# Side-chain replacements in an antibody Fv against an LpdD-like protein

The target was an LpdD-like chaperone-like domain-containing protein from Paenibacillus sp. CAA11: MSRFEDLKLEVHQVGQDMLFLLTGGKSHIGAATTAYLTDGVVHVHTSSVPGHKEYTLTAELARKAASALGTTVTVIMGIHYDHLGMDDIEEIAWRTAELMNGYLMN

The starting Fv had these chains: VH: QVQLVQSGAEVKKPGASVKVSCKASGYTYRIYNVHWVRQAPGQRLEWMGWIKKFDDKIKYSQKFQGRVTITRDTSASTAYMELSSLRSEDTAVYYCAGESVTYAALNAMDYWGQGTLVTVSS VL: DIQMTQSPSTLSASVGDRVTITCRASQSIKKFLAWYQQKPGKAPKLLIYDANFLQSGVPSRFSGSGSGTEFTLTISSLQPDDFATYYCQQSLQSTPTFGQGTKVEIK

Backbone model:
Amino acid sequence: MSRFEDLKLEVHQVGQDMLFLLTGGKSHIGAATTAYLTDGVVHVHTSSVPGHKEYTLTAELARKAASALGTTVTVIMGIHYDHLGMDDIEEIAWRTAELMNGYLMN
Amino acid sequence: QVQLVQSGAEVKKPGASVKVSCKASGYTYRIYNVHWVRQAPGQRLEWMGWIKKFDDKIKYSQKFQGRVTITRDTSASTAYMELSSLRSEDTAVYYCAGESVTYAALNAMDYWGQGTLVTVSS
Amino acid sequence: DIQMTQSPSTLSASVGDRVTITCRASQSIKKFLAWYQQKPGKAPKLLIYDANFLQSGVPSRFSGSGSGTEFTLTISSLQPDDFATYYCQQSLQSTPTFGQGTKVEIK
């Protein structure tokens, strides 16, 4: 059993565009990335709280979601757990990617 | 950085089993899913199955269901593939391939072992 | 299973040529397609994932495009190192399948 089983994805439509909220643990927004397409090229813009590393995850997930859906996407990540080791950080990254990809592949 | 090292080549008789190992090494253990893929001489790549790192789920190709067993020893950073009831058409190079976290590349294989030749002959 | 069909099976080209390889899926795979390069006696190498994302360390002369059922790998200016066999792979399903390969040979 993983301590990260409370990680979850919420999906909201904004017209044709999508908002994705990834949360877990003691949720506190650490980063948000908006991705959009111009002439088939994906562009991203990230806002992050200083000291938070979610900006790497939100950027990658938003880029993939925008490319797959062909729309503007915002991914927000608010994930906080105490006493994380490197393996824990990698598991969180993997589980959030699986949640997003599960939605996109369905 | 991350390398997958497989066990050496094997020669087997029809009806036998073979077990191939795949050890991950490197500074970062980024291999989260391990796939097994084979390639018979002159043939396309053929997916056999995978095992996930974090939930121990296993999936087998329908073609190999019942003959293939995939396992993992996490303490040794090693995955194994065992193929039973070998036939001559199982002669192939067997690869392990890692699906790493570039967060968005699920089901794509970005690390590959060197391959293990399994020859099945009488 | 989703069937992946590549064309052509073999392609003869010269250094500097623009090379295009096509991959067709038997049903929509959205953008979930990977391209691999394989040289004789070597393991495959991932070039492109999710149809058009270039894997780290892959030269920019490689590009991918397409969605749905039709996909293209393009090499903008063929180099000596690019003579190899190329495979597409659908990555939509947890049961991936590969195309039969396209061998790019020196003319």

The site was largely helical, spanning target residues Leu57 to Ala68 and Met86 to the terminal Asn106. Numbering is sequential along each chain; antibody residues are marked VH or VL, and unmarked residues belong to the target. All structures and binding effects were computed, not measured. Each mutant was compared with the template, the best design up to that point.

## VH A104D

VH Ala104, in CDR-H3, lay against Lys64 and hydrogen-bonded to it through the backbone. Next to the template, the mutant was predicted to bind worse. No reliable pose emerged. Despite the nearby lysine, a carboxylate may have been costly to bury here.

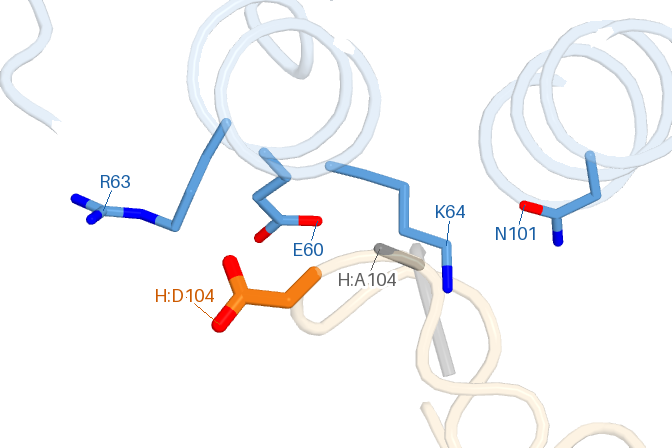
VH A104D near Glu60, Arg63, Lys64 and Asn101, with the old side chain gray, the new one orange and target residues blue. In every panel, a dashed line is a polar contact in that particular model; the description keeps to bonds found in a majority of the models.

## VH F54G/L106D

VH Phe54 rested on Glu91 and Trp94, and VH Leu106 on Asn101. With F54G/L106D, the modelled grip was far weaker. The complex could not be placed with confidence. Both replacements removed hydrophobic surface, but their effects could not be separated.

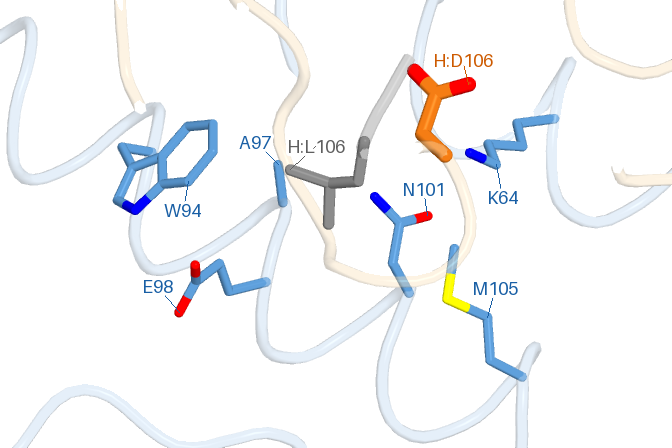
VH L106D, superposed on the template's pose, with Lys64, Trp94, Ala97, Glu98, Asn101 and Met105.

## VL K30L

VL Lys30, in CDR-L1, hydrogen-bonded to the backbone of Leu104 and Asn106. On replacement with leucine, predicted binding suffered greatly. The pose became uncertain, plausibly because leucine could donate no side-chain hydrogen bond to the carbonyls at the helix end.

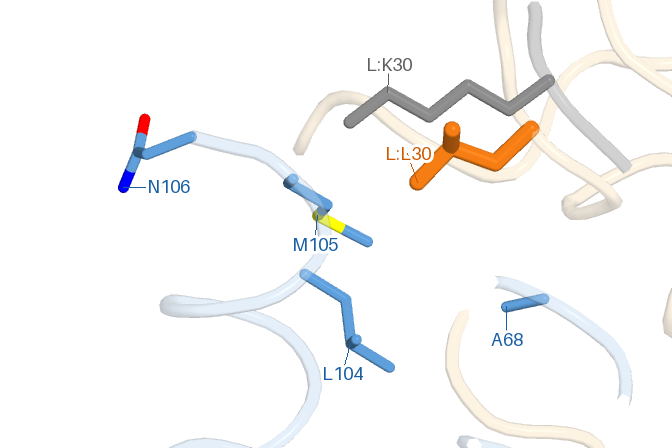
VL K30L beside Ala68, Leu104, Met105 and Asn106.

## VL D50Y

VL Asp50, in CDR-L2, formed a salt bridge with Lys64. D50Y gave a much worse binder in the prediction, with no dependable pose. A bulky, neutral phenol presumably could not replace the carboxylate as the lysine's partner.

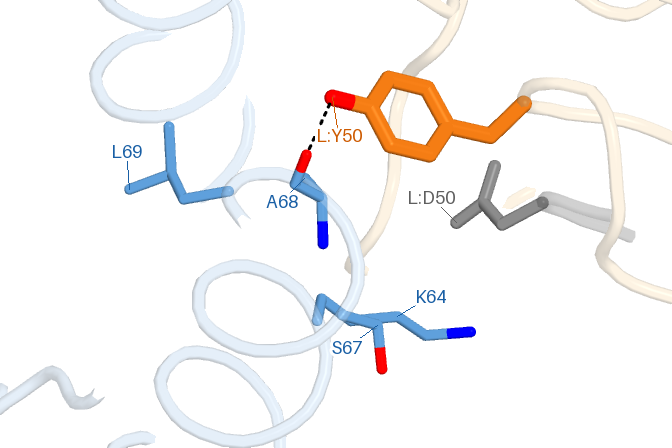
VL D50Y beside Lys64, Ser67, Ala68 and Leu69.

## VL K30G

This replacement removed the side chain that reached the backbone of Leu104 and Asn106. Built from the template, the mutant was computed to be by far the weaker binder. Its placement was unresolved. Since glycine and leucine fared alike, the missing amine was a likelier cause than crowding.

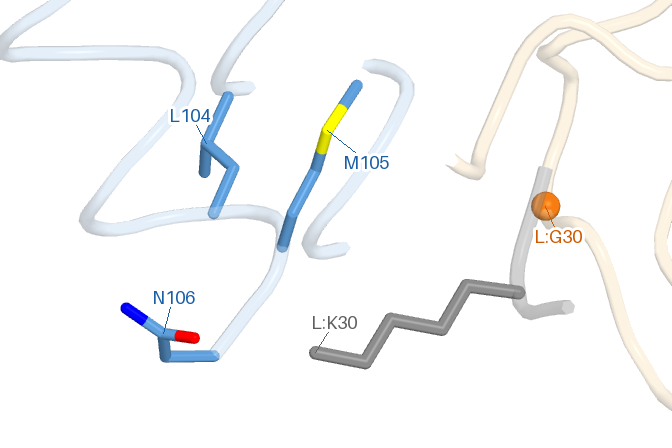
VL K30G beside Leu104, Met105 and Asn106.

## VH T28M

VH Thr28, in CDR-H1, had no persistent contact with the target. T28M made little difference to predicted binding. Methionine found no lasting partner either, suggesting that the position lay outside the working interface.

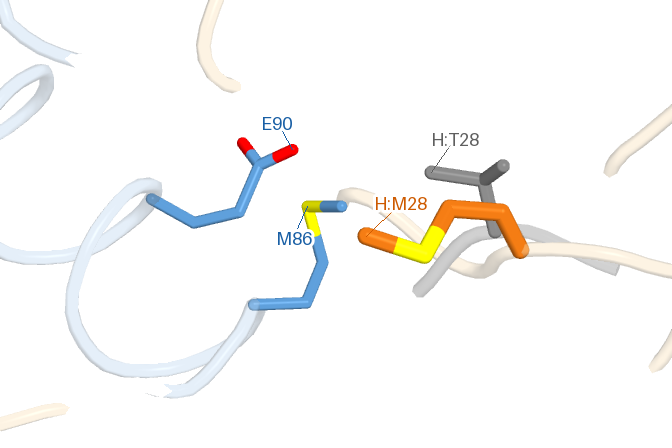
VH T28M with Met86 and Glu90.

## VH Y103E and VL F32S

VH Tyr103 covered Leu57, Glu60 and Ala93, while VL Phe32 lay on Lys64, Leu104 and Met105. Relative to the template, the mutant was expected to bind worse. No convincing pose was found. Lost aromatic packing at either position, or repulsion from Glu60, could have been responsible.

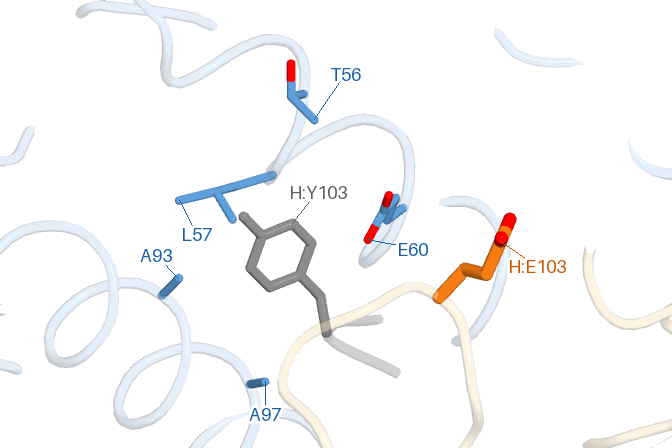
VH Y103E, superposed on the template's pose, with Thr56, Leu57, Glu60, Ala93 and Ala97.

## VH K52R/Y103R

VH Lys52 paired with Glu98, and VH Tyr103 contacted Leu57, Glu60 and Ala93. With both changed to arginine, the Fv held the target far less well in the model. The pose was unreliable. The guanidinium may have disturbed the salt bridge at one position or suited a partly nonpolar patch poorly at the other.

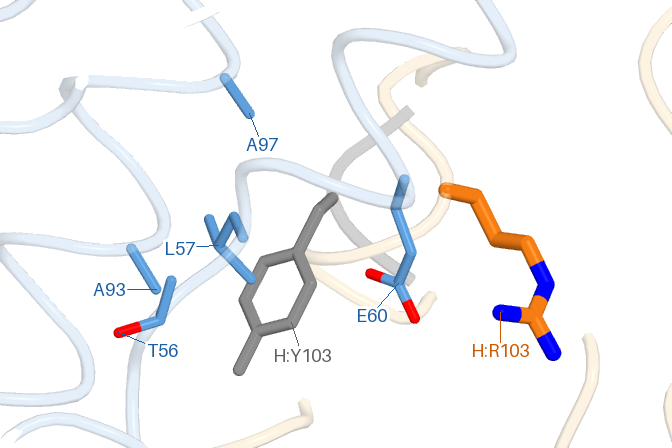
VH Y103R beside Thr56, Leu57, Glu60, Ala93 and Ala97.

## VH N33D

VH Asn33 only grazed Trp94. Under this replacement, computed binding was essentially unaffected. The aspartate hydrogen-bonded to Trp94, and VH Asp55 also settled against that residue, but the new charge lay close to Glu98. Gain and repulsion may have cancelled.

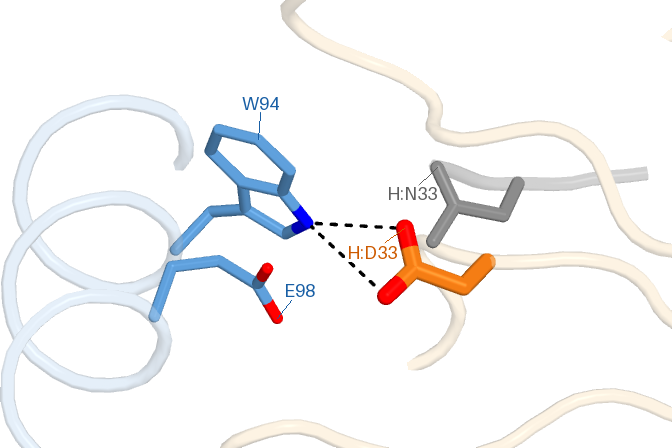
VH N33D beside Trp94 and Glu98.

## VH Y32R and VL K30T

VH Tyr32 hydrogen-bonded to Glu90 and lay against both it and Trp94; VL Lys30 bound the target's terminal backbone. The pair yielded a much poorer predicted binder, without a trustworthy pose. Loss of the lysine might have sufficed, as earlier, so the arginine could not be judged.

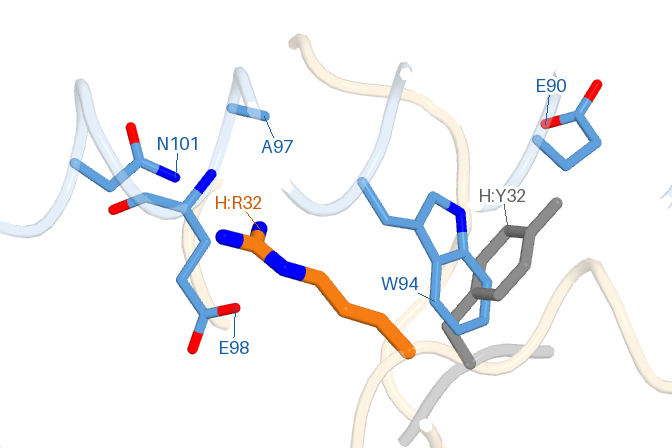
VH Y32R beside Glu90, Trp94, Ala97, Glu98 and Asn101.

## VH N107T and VL L92F

VH Asn107 brushed Met105, and VL Leu92, in CDR-L3, packed against it. Made from the template, this mutant was predicted to be much the stronger binder and became the new template.

VL Phe92 kept the Met105 contact, whereas VH Thr107 had no stable partner. VH Asn33 gained a hydrogen bond to Trp94, and backbone hydrogen bonds linked VH Phe54 to Arg95 and VH Leu106 to Lys64, although VH Leu106 left Asn101. Aromatic rings pair well with methionine sulfur, which may have helped, but neither replacement was tested alone.

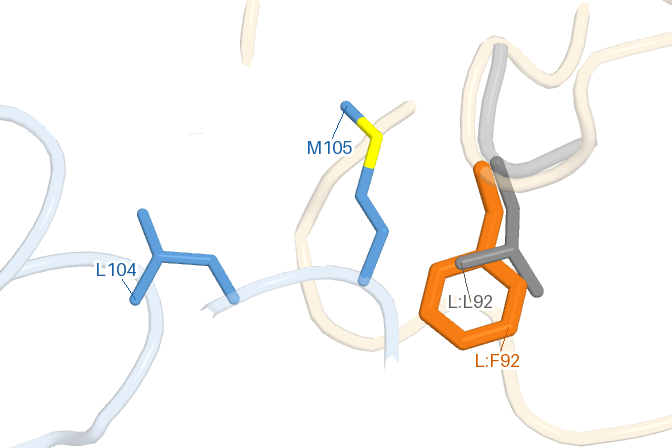
VL L92F beside Leu104 and Met105.

## VH A104M

In the template, VH Ala104 made a backbone hydrogen bond to Lys64. Methionine here hurt predicted binding. It kept that bond and reached Glu60 and Leu61, but the backbone bonds of VH Phe54 and VH Leu106 disappeared. Together with A104D, this suggested that larger side chains unsettled the loop's fit.

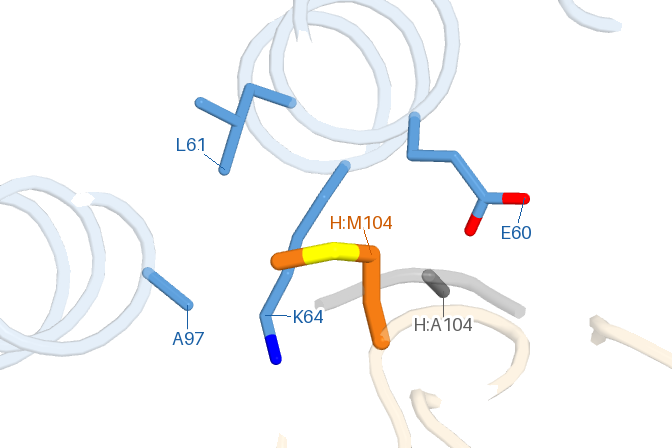
VH A104M beside Glu60, Leu61, Lys64 and Ala97.

## VL N52V

VL Asn52, in CDR-L2, made only glancing contact with Gly40 and Ser67. Compared with the template, the mutant was modelled to bind far better, and N52V was carried forward.

Valine itself merely skimmed Ser67. However, VH Thr107 now hydrogen-bonded to Lys64 and packed against Met105, and VL Lys31 hydrogen-bonded to Ser67. The backbone bonds of VH Phe54 and VH Leu106 were lost here too, so they were apparently dispensable. The benefit was probably indirect, perhaps a reseating of the loops.

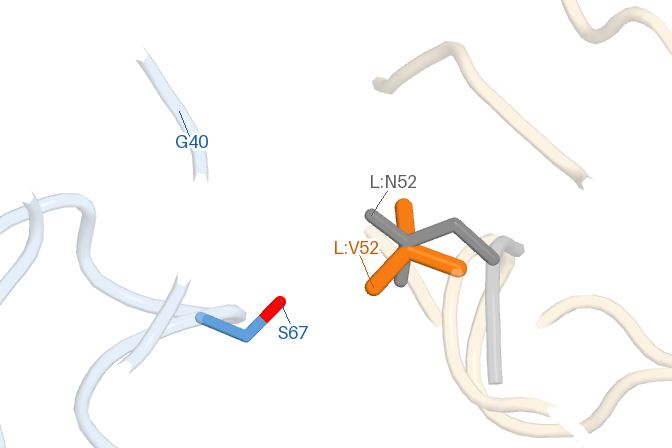
VL N52V beside Gly40 and Ser67.

## VH Y29F/A104M

VH Tyr29 rested on Glu90, and VH Ala104 retained its backbone bond to Lys64. With Y29F/A104M, the computed hold on the target weakened.

The phenylalanine scarcely reached Asp87 and Glu90, and the methionine had no consistent contact. VH Tyr103 gained Glu60 and VL Lys31 bonded to the Ser67 backbone, but packing was lost at Trp94, Met105 and Ala68. A104M, unfavorable alone, was the likelier cause.

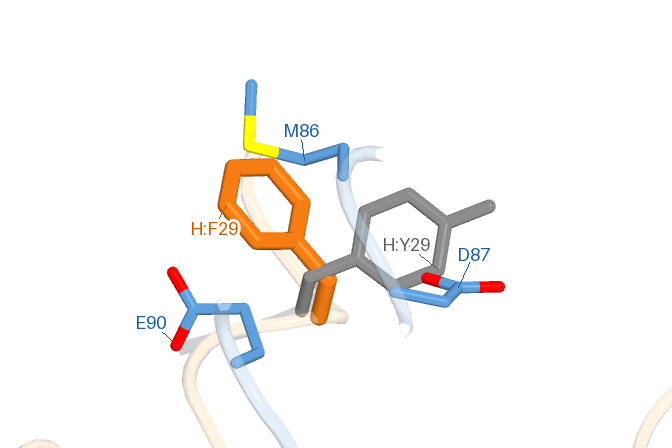
VH Y29F beside Met86, Asp87 and Glu90.

## VL K31Y/D50T

VL Lys31 hydrogen-bonded to Ser67 and lay on Ala68, while VL Asp50 paired with Lys64. On their joint replacement, predicted binding fell steeply, and no pose could be trusted. As with D50Y, losing the salt bridge was a plausible cause, though the tyrosine's share remained unknown.

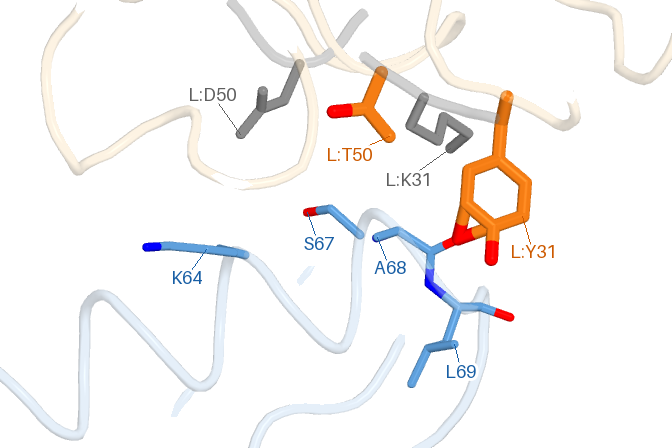
VL K31Y/D50T beside Lys64, Ser67, Ala68 and Leu69.

## VH Y32W

VH Tyr32 lay against Glu90 and Trp94. The result of Y32W was a worse modelled binder. The indole kept both partners and added Ala93, and VL Asp50 packed against Lys64. However, VH Val101 lost Trp94, VH Ala104 lost its bond to Lys64, and VL Phe32 left Ala68. The larger ring may have displaced its neighbors.

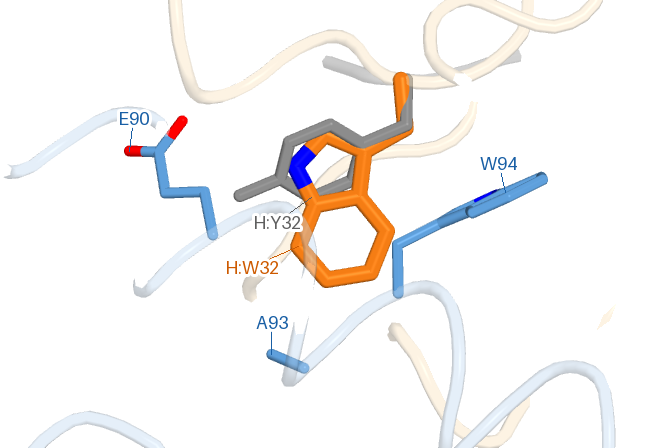
VH Y32W beside Glu90, Ala93 and Trp94.

## VH Y29F/T102S

VH Tyr29 contacted Glu90, whereas VH Thr102 had no regular partner. Derived from the template, the mutant was predicted to be neither clearly stronger nor weaker. The phenylalanine just reached Glu90, and the serine just reached Glu60. This tolerance further implicated the methionine in Y29F/A104M.

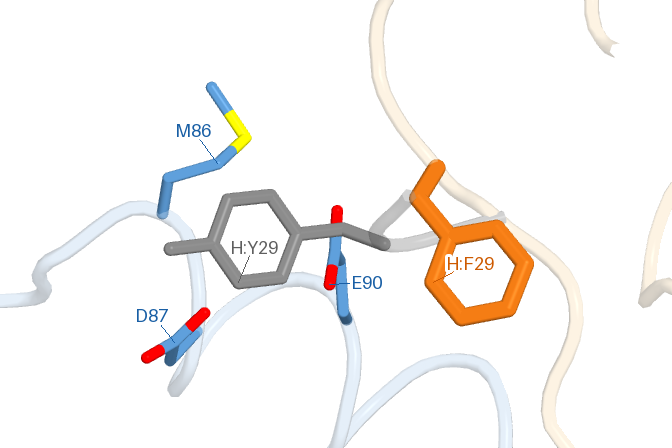
VH Y29F with Met86, Asp87 and Glu90.

## VH R30T

VH Arg30 made only marginal contact with Glu90. R30T left expected binding about the same. Threonine stayed clear of the target, VH Val101 lost Trp94, and VH Asp55 came near the like-charged Glu98. The arginine apparently contributed little.

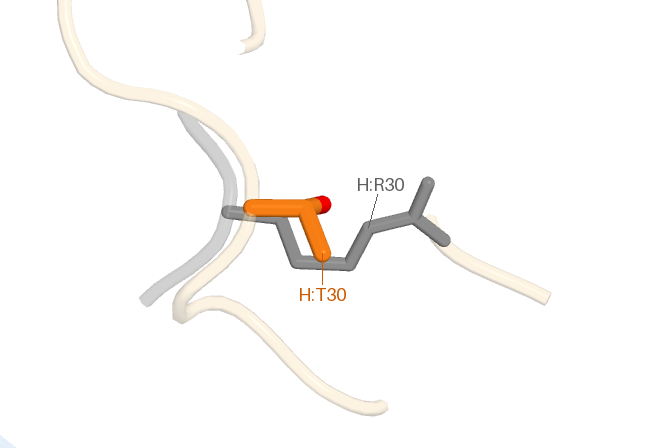
VH R30T, with no target residue close enough to be drawn.

## The final design and what the target favored

The best design carried VH N107T and VL N52V/L92F. It had a confidently modelled interface and was predicted to bind far better than the starting Fv: VH: QVQLVQSGAEVKKPGASVKVSCKASGYTYRIYNVHWVRQAPGQRLEWMGWIKKFDDKIKYSQKFQGRVTITRDTSASTAYMELSSLRSEDTAVYYCAGESVTYAALTAMDYWGQGTLVTVSS VL: DIQMTQSPSTLSASVGDRVTITCRASQSIKKFLAWYQQKPGKAPKLLIYDAVFLQSGVPSRFSGSGSGTEFTLTISSLQPDDFATYYCQQSFQSTPTFGQGTKVEIK

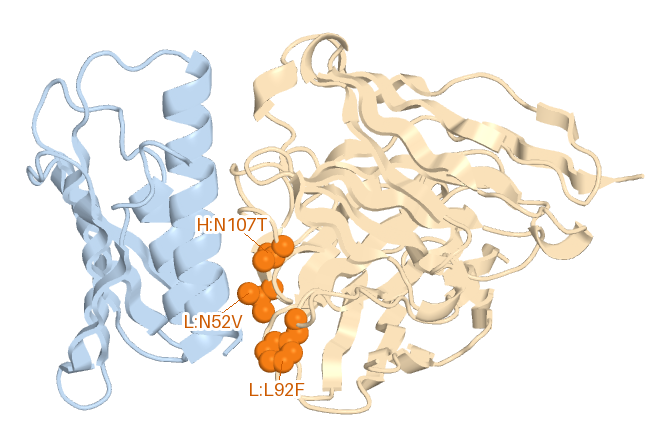
The final complex, with the target pale blue, the Fv pale orange and side chains that differ from the start as orange spheres.

The predictions favored keeping charged anchors, above all a lysine at VL 30 for the backbone of Leu104 and Asn106, and an aspartate at VL 50 for Lys64. VH Lys52 and VH Lys53 also paired with Glu98 and Glu90, though neither was tested alone.

Hydrophobic side chains covered the exposed nonpolar patches: VH Tyr32, VH Phe54, VH Val101 and VH Leu106 around Trp94, and VL Phe32 and VL Phe92 on Met105. The computed gains came from phenylalanine at VL 92 together with threonine at VH 107, and from valine at the peripheral VL 52.

The predictions disfavored neutralizing either VL anchor, enlarging VH Ala104 or VH Tyr32, and combined replacements that traded interface aromatics for small or charged residues. The replacements tried at VH 28, 30 and 33, and VH Y29F/T102S, offered little. Extra contacts at one side chain did not ensure a better predicted binder when neighboring contacts were lost.